Designing a small helical binder for the ferric uptake regulation protein

A surface crowded with charged side chains is hard to grip. Its groups are already well solvated, so a binder must replace the water it displaces with salt bridges and hydrogen bonds while also covering whatever nonpolar area is available. This site on the ferric uptake regulation protein of Hydrogenothermaceae poses that problem, mixing arginines and glutamates with tyrosine rings. All structures and outcomes here come from a computational model and have not been checked by experiment.

Target: MKKSELLKEFKHYIKKSGLKYTPQREAIFRKIISTKGHFEIEDLIHKIKTKNMSVSRATVYRTLNILKEMGLVNEVIKYGNKTIYEVALKEHHDHLICKKCGKIIEFHSDEIEKLQDKICNKYDFKPEFHRLEIFGICKECRQK

Starting design, an 88-residue minibinder: NERRKRLMNDDEAEIEVAEYLMRLAKKNGSPLYPILKEAKEMLLAMRKAYKSGEMSDDEFSAELKKISKMLDAVDDELADEIKAAENQ

Predicted structure:
């Protein structure tokens, strides 16, 4: 989906939610959507404030929550005091998470999807979505 | 319904801000820590009162705005303290 189409969806959602569409919310939206890979919210806020954008920390958190409601941002993991997010514009994927260093490896497996379908069929269960996180120790941490 | 959803979102955002600023204040030995702790406690108490119906939409909104302004001011002050300490 193009950035211009995403911005239109964001504007529409803000107005439908009874909220004011402001330059601050647009700037935050554009920064988040352009973020590659995974991000932590305080790192994002630091980057926004460093570029002299006049936004409050609370406004960034509120905008992030709106994007989570829209399905445009996913919470990947909450680890200690940090929450790691990703922009949900990629195809569905699952995660391997290193408990020692925090490395996050994206993966997709058709075989796992088929098995999930078989299990749902066995129990006459209508799946809507799934999340699979596998916690363990990455190659690099295992070799230390 | 929609207003309730937005007010709960705003409250959650303010709690997350307070929690971050508390950790930052504690790490840096800032005298602002007690003020931030009290703000978080107020936000949690307000959430409970709002969910139970003891606090109206208008009352909750007004109190959230007050705490939000105070947290913004403390955020700026804490940033100034940290910057000053880095220049020592």
């Amino acid at each position: 989906m193009k950035k211009s189409e995403l911005l239109k969806e964001f504007k529409h959602y803000i107005k439908k939610s009874g909220l004011k569409y402001t330059p601050q919310r647009e700037a935050i939206f554009r920064k988040i959507i352009s973020t590659k890979g995974h991000f932590e919210i305080e790192d994002l806020i630091h980057k926004i404030k460093t570029k002299n954008m006049s936004v409050s920390r609370a406004t960034v958190y509120r905008t992030l929550n709106i994007l989570k409601e829209m399905g445009l941002v996913n919470e990947v993991i909450k680890y200690g005091n940090k929450t790691i997010y990703e922009v949900a514009l990629k195809e569905h994927h699952d995660h391997l998470i290193c408990k020692k260093c925090g490395k996050i490896i994206e993966f997709h497996s058709d075989e796992i999807e088929k098995l999930q379908d078989k299990i749902c069929n066995k129990y006459d269960f209508k799946p809507e979505f799934h999340r699979l996180e596998i916690f363990g120790i990455c190659k690099e941490c295992r070799q230390k | 319904n929609e207003r309730r959803k937005r007010l709960m979102n705003d409250d959650e955002a303010e709690i997350e801000v307070a929690e971050y600023l508390m950790r930052l204040a504690k790490k840096n030995g800032s005298p602002l820590y007690p003020i931030l702790k009290e703000a978080k406690e107020m936000l949690l108490a307000m959430r409970k009162a709002y969910k139970s119906g003891e606090m109206s939409d208008d009352e909750f909104s007004a109190e959230l705005k007050k705490i939000s302004k105070m947290l913004d001011a403390v955020d700026d002050e804490l940033a100034d303290e940290i910057k000053a300490a880095e220049n020592q």

The binder faces the target with its first and third helices. Each variant is built on the working design, the best so far, and compared with it. Mutations are always in the binder.

The first variant changes Glu2 to Lys, Ala13 to Trp and Asp72 to Tyr. Glu2 rests against target Ser17, Ala13 lies on target Tyr61 and Arg62, and Asp72 grazes target Ser56. Predicted affinity is far lower, and the model cannot place the binder reliably. Tryptophan may be too large for the space alanine occupies, though the other mutations could also be responsible.

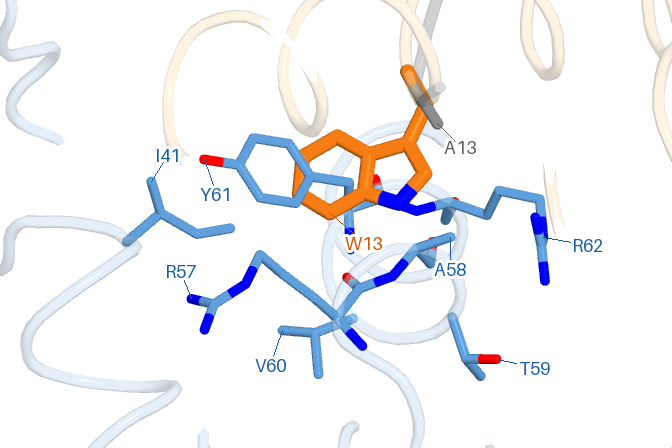
Ala13 to Trp, laid onto the earlier pose near target Arg57, Tyr61 and Arg62, with the old side chain gray, the new one orange and target residues blue. The close-ups each come from a single predicted structure, whose polar contacts are dashed; the text goes by what most predictions agree on, which may be fewer bonds.

Next come Val17 to Ile and Tyr20 to Ser, both in the first helix. Val17 contacts target Arg57, Ala58 and Tyr61, while Tyr20 leans on target Glu42 and Arg57. The pair is predicted to improve binding and becomes the working design. Ile17 covers target Ala58, Tyr61 and Arg62, and Ser20 hydrogen bonds to Glu42, Arg57 and Tyr61. The binder shifts, giving up its Lys5 salt bridge to target Glu69 but gaining a backbone hydrogen bond between its Ser68 and target Arg62. A compact hydroxyl beside a larger hydrocarbon probably fits this polar and aromatic patch more closely, although neither mutation is tested alone.

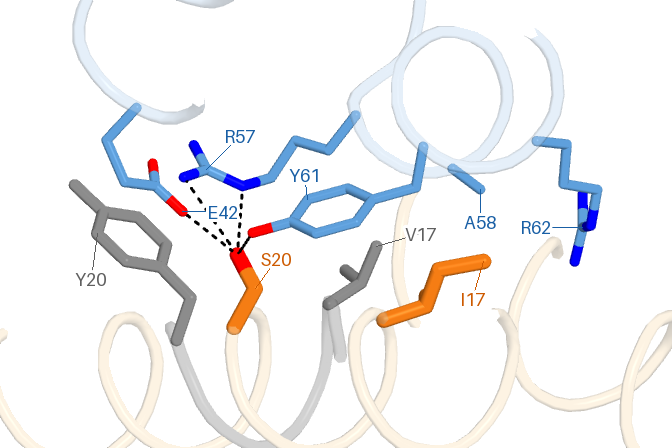
Val17 to Ile and Tyr20 to Ser, with target Glu42, Arg57, Ala58, Tyr61 and Arg62.

Asn9 to Val, Glu14 to Arg and Arg23 to Gln are tried together. Asn9 brushes target Asn65 and Glu69, Glu14 forms a salt bridge with target Arg62, and Arg23 forms one with target Glu42. This is expected to reduce affinity sharply. The binder adopts a different pose, with Gln23 against target Leu19, Lys20 and Arg25, and Arg14 without a lasting partner. Losing those charge pairs and bringing a positive charge toward Arg62 plausibly dislodges it.

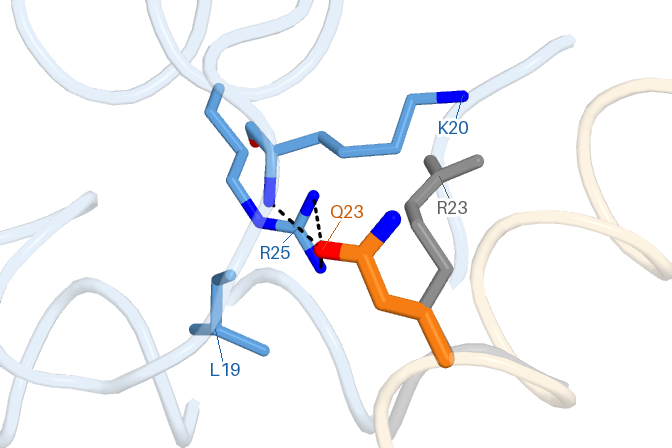
Arg23 to Gln, with the old binder laid onto the new pose beside target Leu19, Lys20 and Arg25.

In the third helix, Ser68 to Asp alters a residue that hydrogen bonds to target Arg62 through both backbone and side chain. The mutation is predicted to impair binding severely, leaving no dependable placement. An acid beside arginine looks attractive, but the larger group may crowd the close approach that the backbone bond requires.

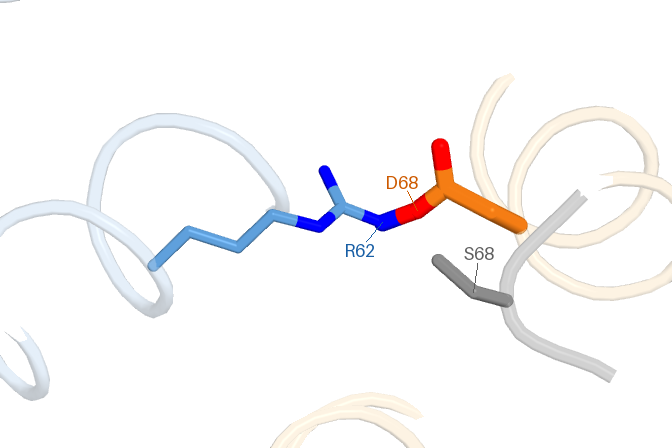
Ser68 to Asp beside target Arg62.

Asp75 to Glu lengthens a third-helix acid that hydrogen bonds to the backbone of target Arg57 and Ala58. Predicted affinity is essentially unchanged, so the working design keeps Asp. Glutamate preserves those bonds and adds contact with target Ser56 and Arg57. Either carboxylate can apparently reach the backbone NH groups.

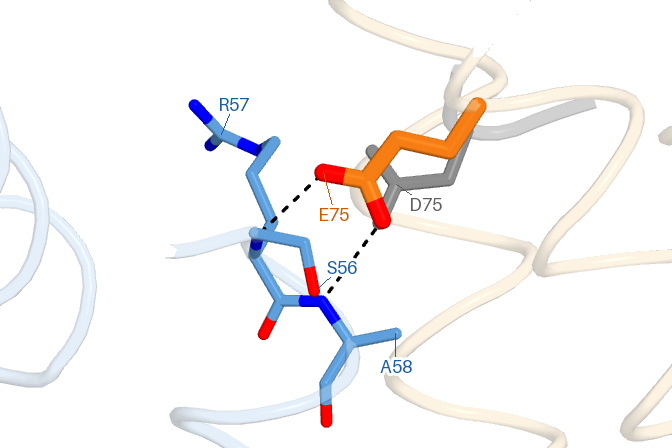
Asp75 to Glu with target Ser56, Arg57 and Ala58.

Another variant combines Glu14 to Asp, Leu24 to Glu and Asp75 to Tyr. Glu14 pairs with target Arg62, Leu24 skims target Arg57, and Asp75 holds the target backbone. Predicted affinity falls steeply, and the binding mode becomes uncertain. Tyrosine is an unlikely substitute for a carboxylate at that backbone, but the mutations cannot be judged separately.

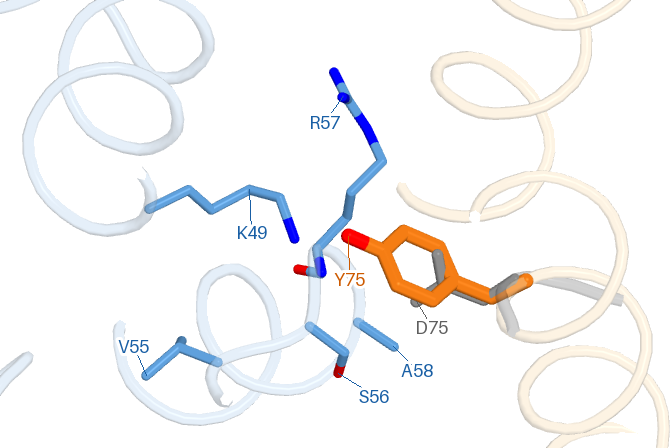
Asp75 to Tyr, laid onto the earlier pose near target Ser56, Arg57 and Ala58.

Asp72 to Glu adds one methylene to a residue that, in the working design, forms a salt bridge with target Arg62. It is expected to reduce affinity greatly, and no trustworthy complex emerges. Since the charge is the same, the loss suggests that this salt bridge depends on aspartate's shorter reach.

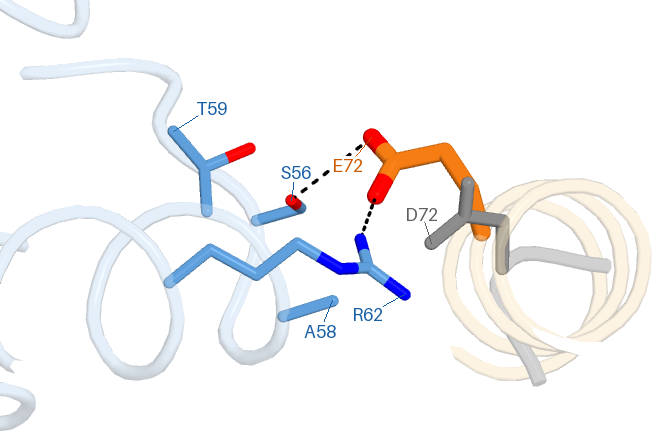
Asp72 to Glu among target Ser56, Ala58, Thr59 and Arg62.

Glu14 to Gln is paired with Ser20 to Glu. The former residue bridges to target Arg62, and the latter hydrogen bonds to target Glu42, Arg57 and Tyr61. Together the mutations are predicted to impair binding badly, with the binder's position unresolved. Glutamine lacks the charge for a salt bridge, and Glu20 would bring bulk and a like charge toward target Glu42.

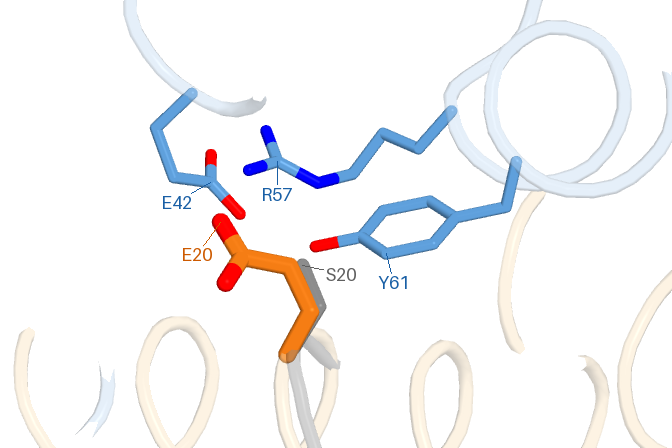
Ser20 to Glu, laid onto the earlier pose with target Glu42, Arg57 and Tyr61.

Asn9 to Gln and Glu14 to Ile replace, respectively, a light contact with target Asn65 and Glu69 and the acid facing target Arg62. Predicted affinity is much lower, and the model settles on no clear arrangement. Isoleucine offers arginine no polar partner, which seems the likelier cause.

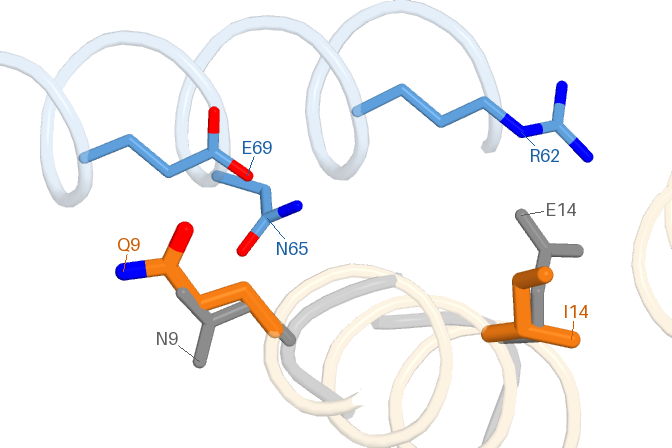
Asn9 to Gln and Glu14 to Ile, laid onto the earlier pose with target Arg62, Asn65 and Glu69.

The following variant carries Asn9 to Tyr, Glu16 to Tyr and Ser68 to Asn. Asn9 sits at the interface edge, Glu16 lies on target Tyr61 and pairs with target Lys78, and Ser68 bonds to target Arg62. The set is expected to reduce affinity drastically, and the docking is unreliable. Asparagine may crowd position 68 as aspartate appears to, though the new rings could also interfere.

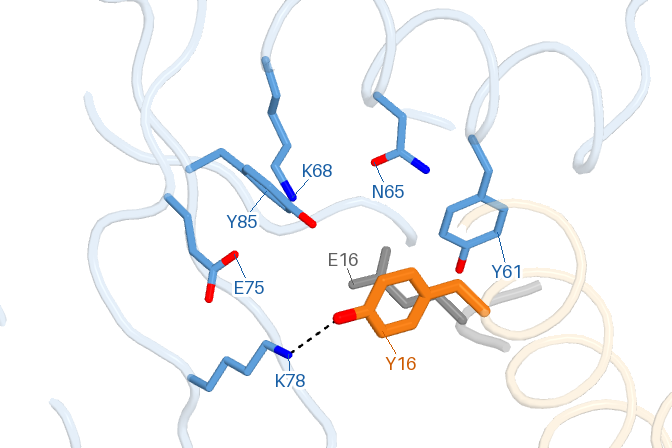
Glu16 to Tyr near target Tyr61, Asn65, Lys78 and Tyr85.

Glu16 to Met, Ser68 to Ala and Asp75 to Glu affect residues engaging target Tyr61 and Lys78, target Arg62, and the target backbone, respectively. Predicted affinity is higher, and the working design takes all three. Met16 stays on Tyr61 without the salt bridge, Ala68 keeps the backbone bond to Arg62, and Glu75 keeps its bonds while touching Ser56 and Arg57. Because Glu75 alone was neutral, the gain probably involves position 16, position 68 or both. Methionine may cover the ring at less cost in shed water, and alanine favors a helix.

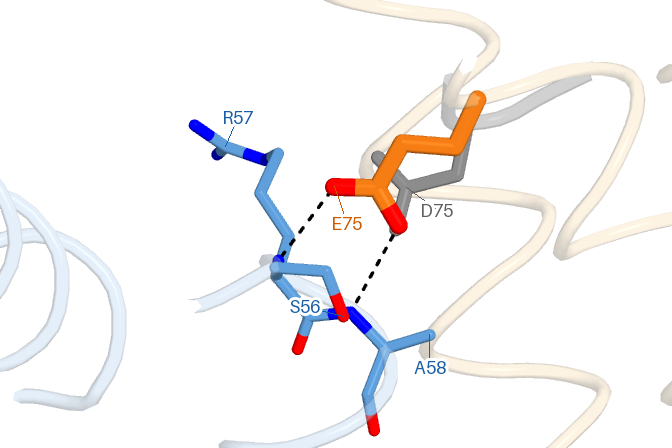
Asp75 to Glu against target Ser56, Arg57 and Ala58.

Arg6 to Leu, Ala68 to Ser and Glu75 to His come next. Arg6 pairs with target Glu69 and hydrogen bonds to target Ser17, Ala68 bonds through its backbone to target Arg62, and Glu75 grips the target backbone. A large drop in affinity is predicted, with no convincing bound structure. Serine served at 68 earlier, so suspicion falls on the lost charges at opposite ends of the interface.

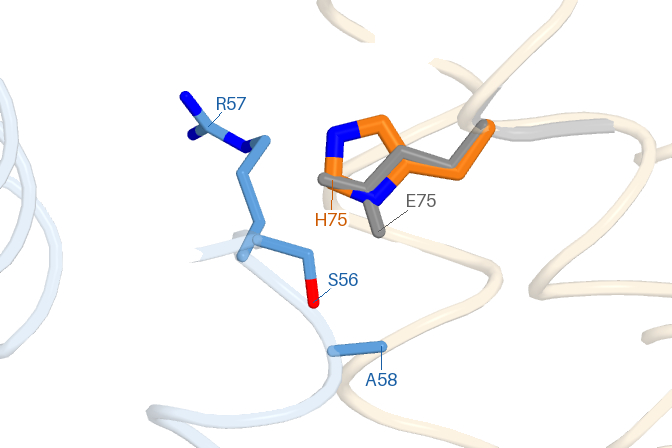
Glu75 to His, laid onto the earlier pose with target Ser56, Arg57 and Ala58.

Met16 to Glu, Ser20 to Tyr and Glu75 to Asp restore starting residues. Met16 covers target Tyr61, Ser20 bonds to target Glu42 and Arg57, and Glu75 meets the backbone of target Arg57 and Ala58. These reversions are predicted to impair binding heavily, and the pose is left in doubt. Glu16 and Asp75 were both accommodated alongside Ser20, hinting that tyrosine suits the shifted interface poorly.

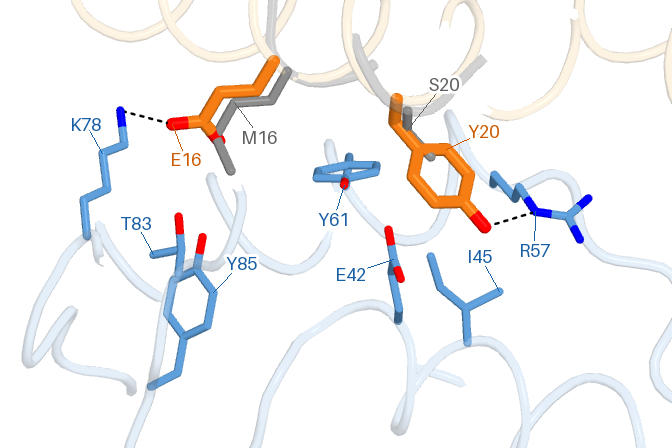
Ser20 to Tyr and Met16 to Glu, with target Glu42, Arg57, Tyr61 and Lys78.

Arg6 to Asn and Arg23 to His replace first-helix residues that form salt bridges with target Glu69 and Glu42, respectively. Affinity is expected to be far lower, and the model finds no secure fit. Both replacements are shorter and largely uncharged, so they probably cannot satisfy those glutamates.

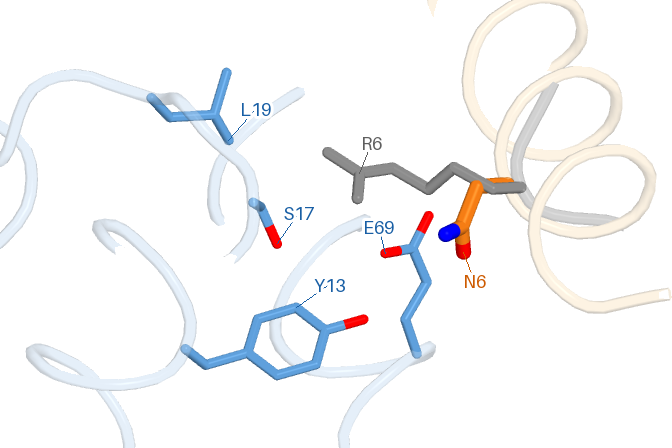
Arg6 to Asn, laid onto the earlier pose with target Tyr13, Ser17, Leu19 and Glu69.

Ile17 to Glu accompanies Asp72 to Tyr. Ile17 nestles against target Ala58, Tyr61 and Arg62, and Asp72 pairs with that same arginine. The combination is expected to reduce affinity strongly, with no credible placement. It would put a charge into a nonpolar contact while removing a salt bridge, and either could be costly.

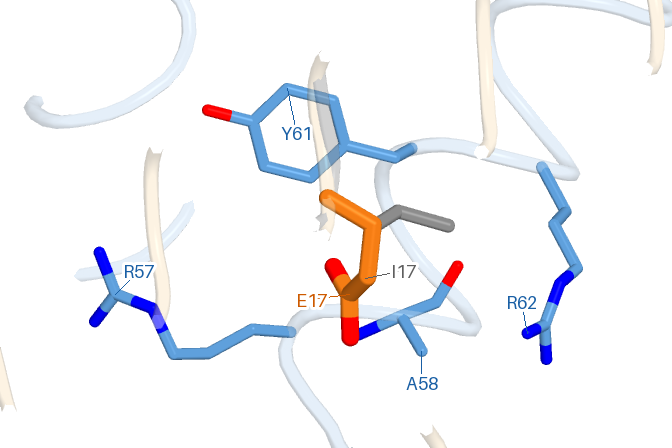
Ile17 to Glu, laid onto the earlier pose with target Arg57, Ala58, Tyr61 and Arg62.

Asn9 to His, Ser20 to Trp and Arg23 to Leu change the peripheral contact near target Asn65, the hydroxyl bonded to target Glu42 and Arg57, and the salt bridge to Glu42. Predicted affinity plunges, and the complex is poorly defined. Glu42 would lose its polar partners, and tryptophan probably needs more room than position 20 allows.

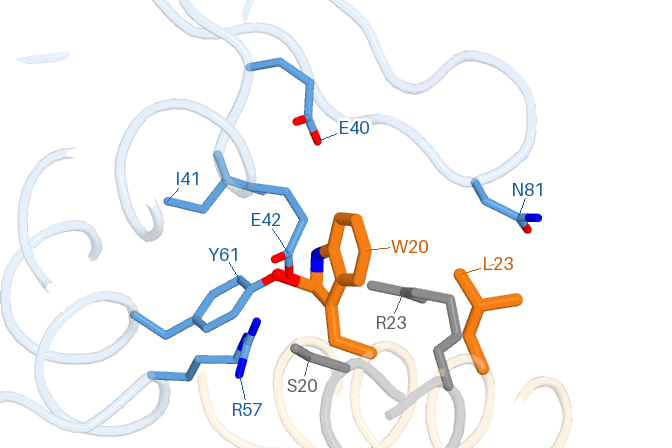
Ser20 to Trp and Arg23 to Leu near target Glu42, Arg57, Tyr61 and Asn81.

Glu12 to Asp, Glu14 to Asp and Glu75 to Asp shorten acids that reach target Lys78, target Arg62 and the target backbone, respectively. This is predicted to impair binding substantially. Asp14 keeps its salt bridge and Asp75 its hydrogen bonds, but Asp12 loses Lys78, and binder Asp10 no longer bonds to target Asn65. Shorter reach and aspartate's weaker helix preference may contribute, though the contacts only partly explain so large a loss.

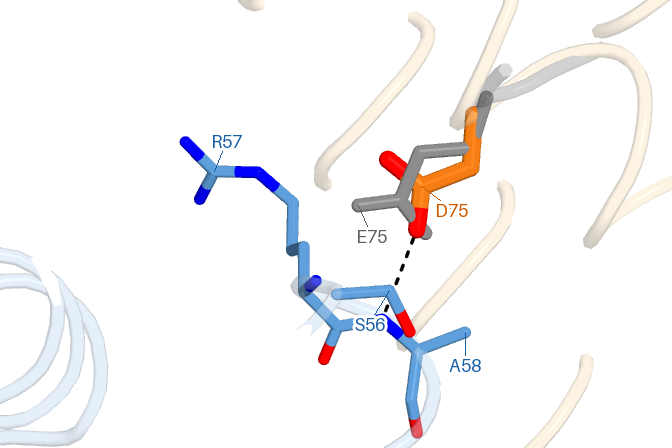
Glu75 to Asp with target Ser56, Arg57 and Ala58.

Leu43 to Ala trims a second-helix residue with no persistent contact with the target. Predicted affinity stays about the same, and the working design retains Leu. Alanine also makes no lasting contact, as fits a position away from the interface.

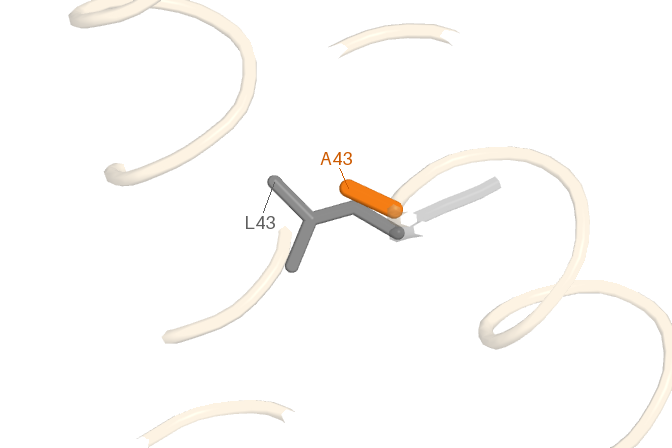
Leu43 to Ala, with no target residue close enough to be drawn.

Ala13 to Thr modifies a first-helix residue that now rests on target Asn65. It is expected to enhance affinity and joins the working design. Thr13 contacts target Tyr61, Arg62 and Asn65 and hydrogen bonds to Asn65. Its methyl and hydroxyl seem to fill a small, partly polar space that tryptophan would overfill.

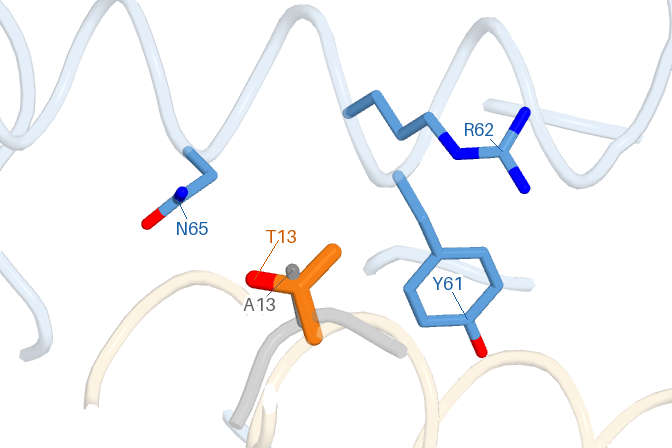
Ala13 to Thr with target Tyr61, Arg62 and Asn65.

This last working design is the best overall, with a confidently modelled interface and a predicted affinity far above that of the start. It carries Thr13, Met16, Ile17, Ser20, Ala68 and Glu75.

Final design: NERRKRLMNDDETEIMIAESLMRLAKKNGSPLYPILKEAKEMLLAMRKAYKSGEMSDDEFSAELKKIAKMLDAVEDELADEIKAAENQ

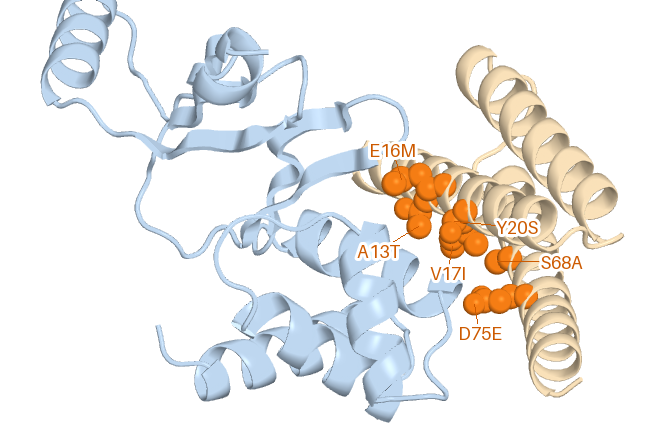
The whole final complex, with the target pale blue, the binder pale orange and side chains that differ from the start as orange spheres.

The predictions favor a close-fitting center on target Ala58, Tyr61 and Arg62, built from nonpolar Met16 and Ile17 and flanked by small hydroxyl residues: Thr13 for target Asn65, and Ser20 for target Glu42 and Arg57. Target Arg62 is best served by Glu14, the short acid Asp72 and a small residue at 68 whose backbone can approach it. Position 75 suits either acid, bonded to the backbone of target Arg57 and Ala58. At the rim, the favored design keeps long charged side chains, with Arg6, Glu12 and Arg23 reaching target Glu69, Lys78 and Glu42.

The predictions disfavor lengthening Asp72 or placing aspartate at 68, each damaging by itself. On the less certain evidence of combined mutations, they also argue against large rings at 13 or 20, a charge at 17, loss of the acid at 14 or 75, and removal of the rim's salt bridges.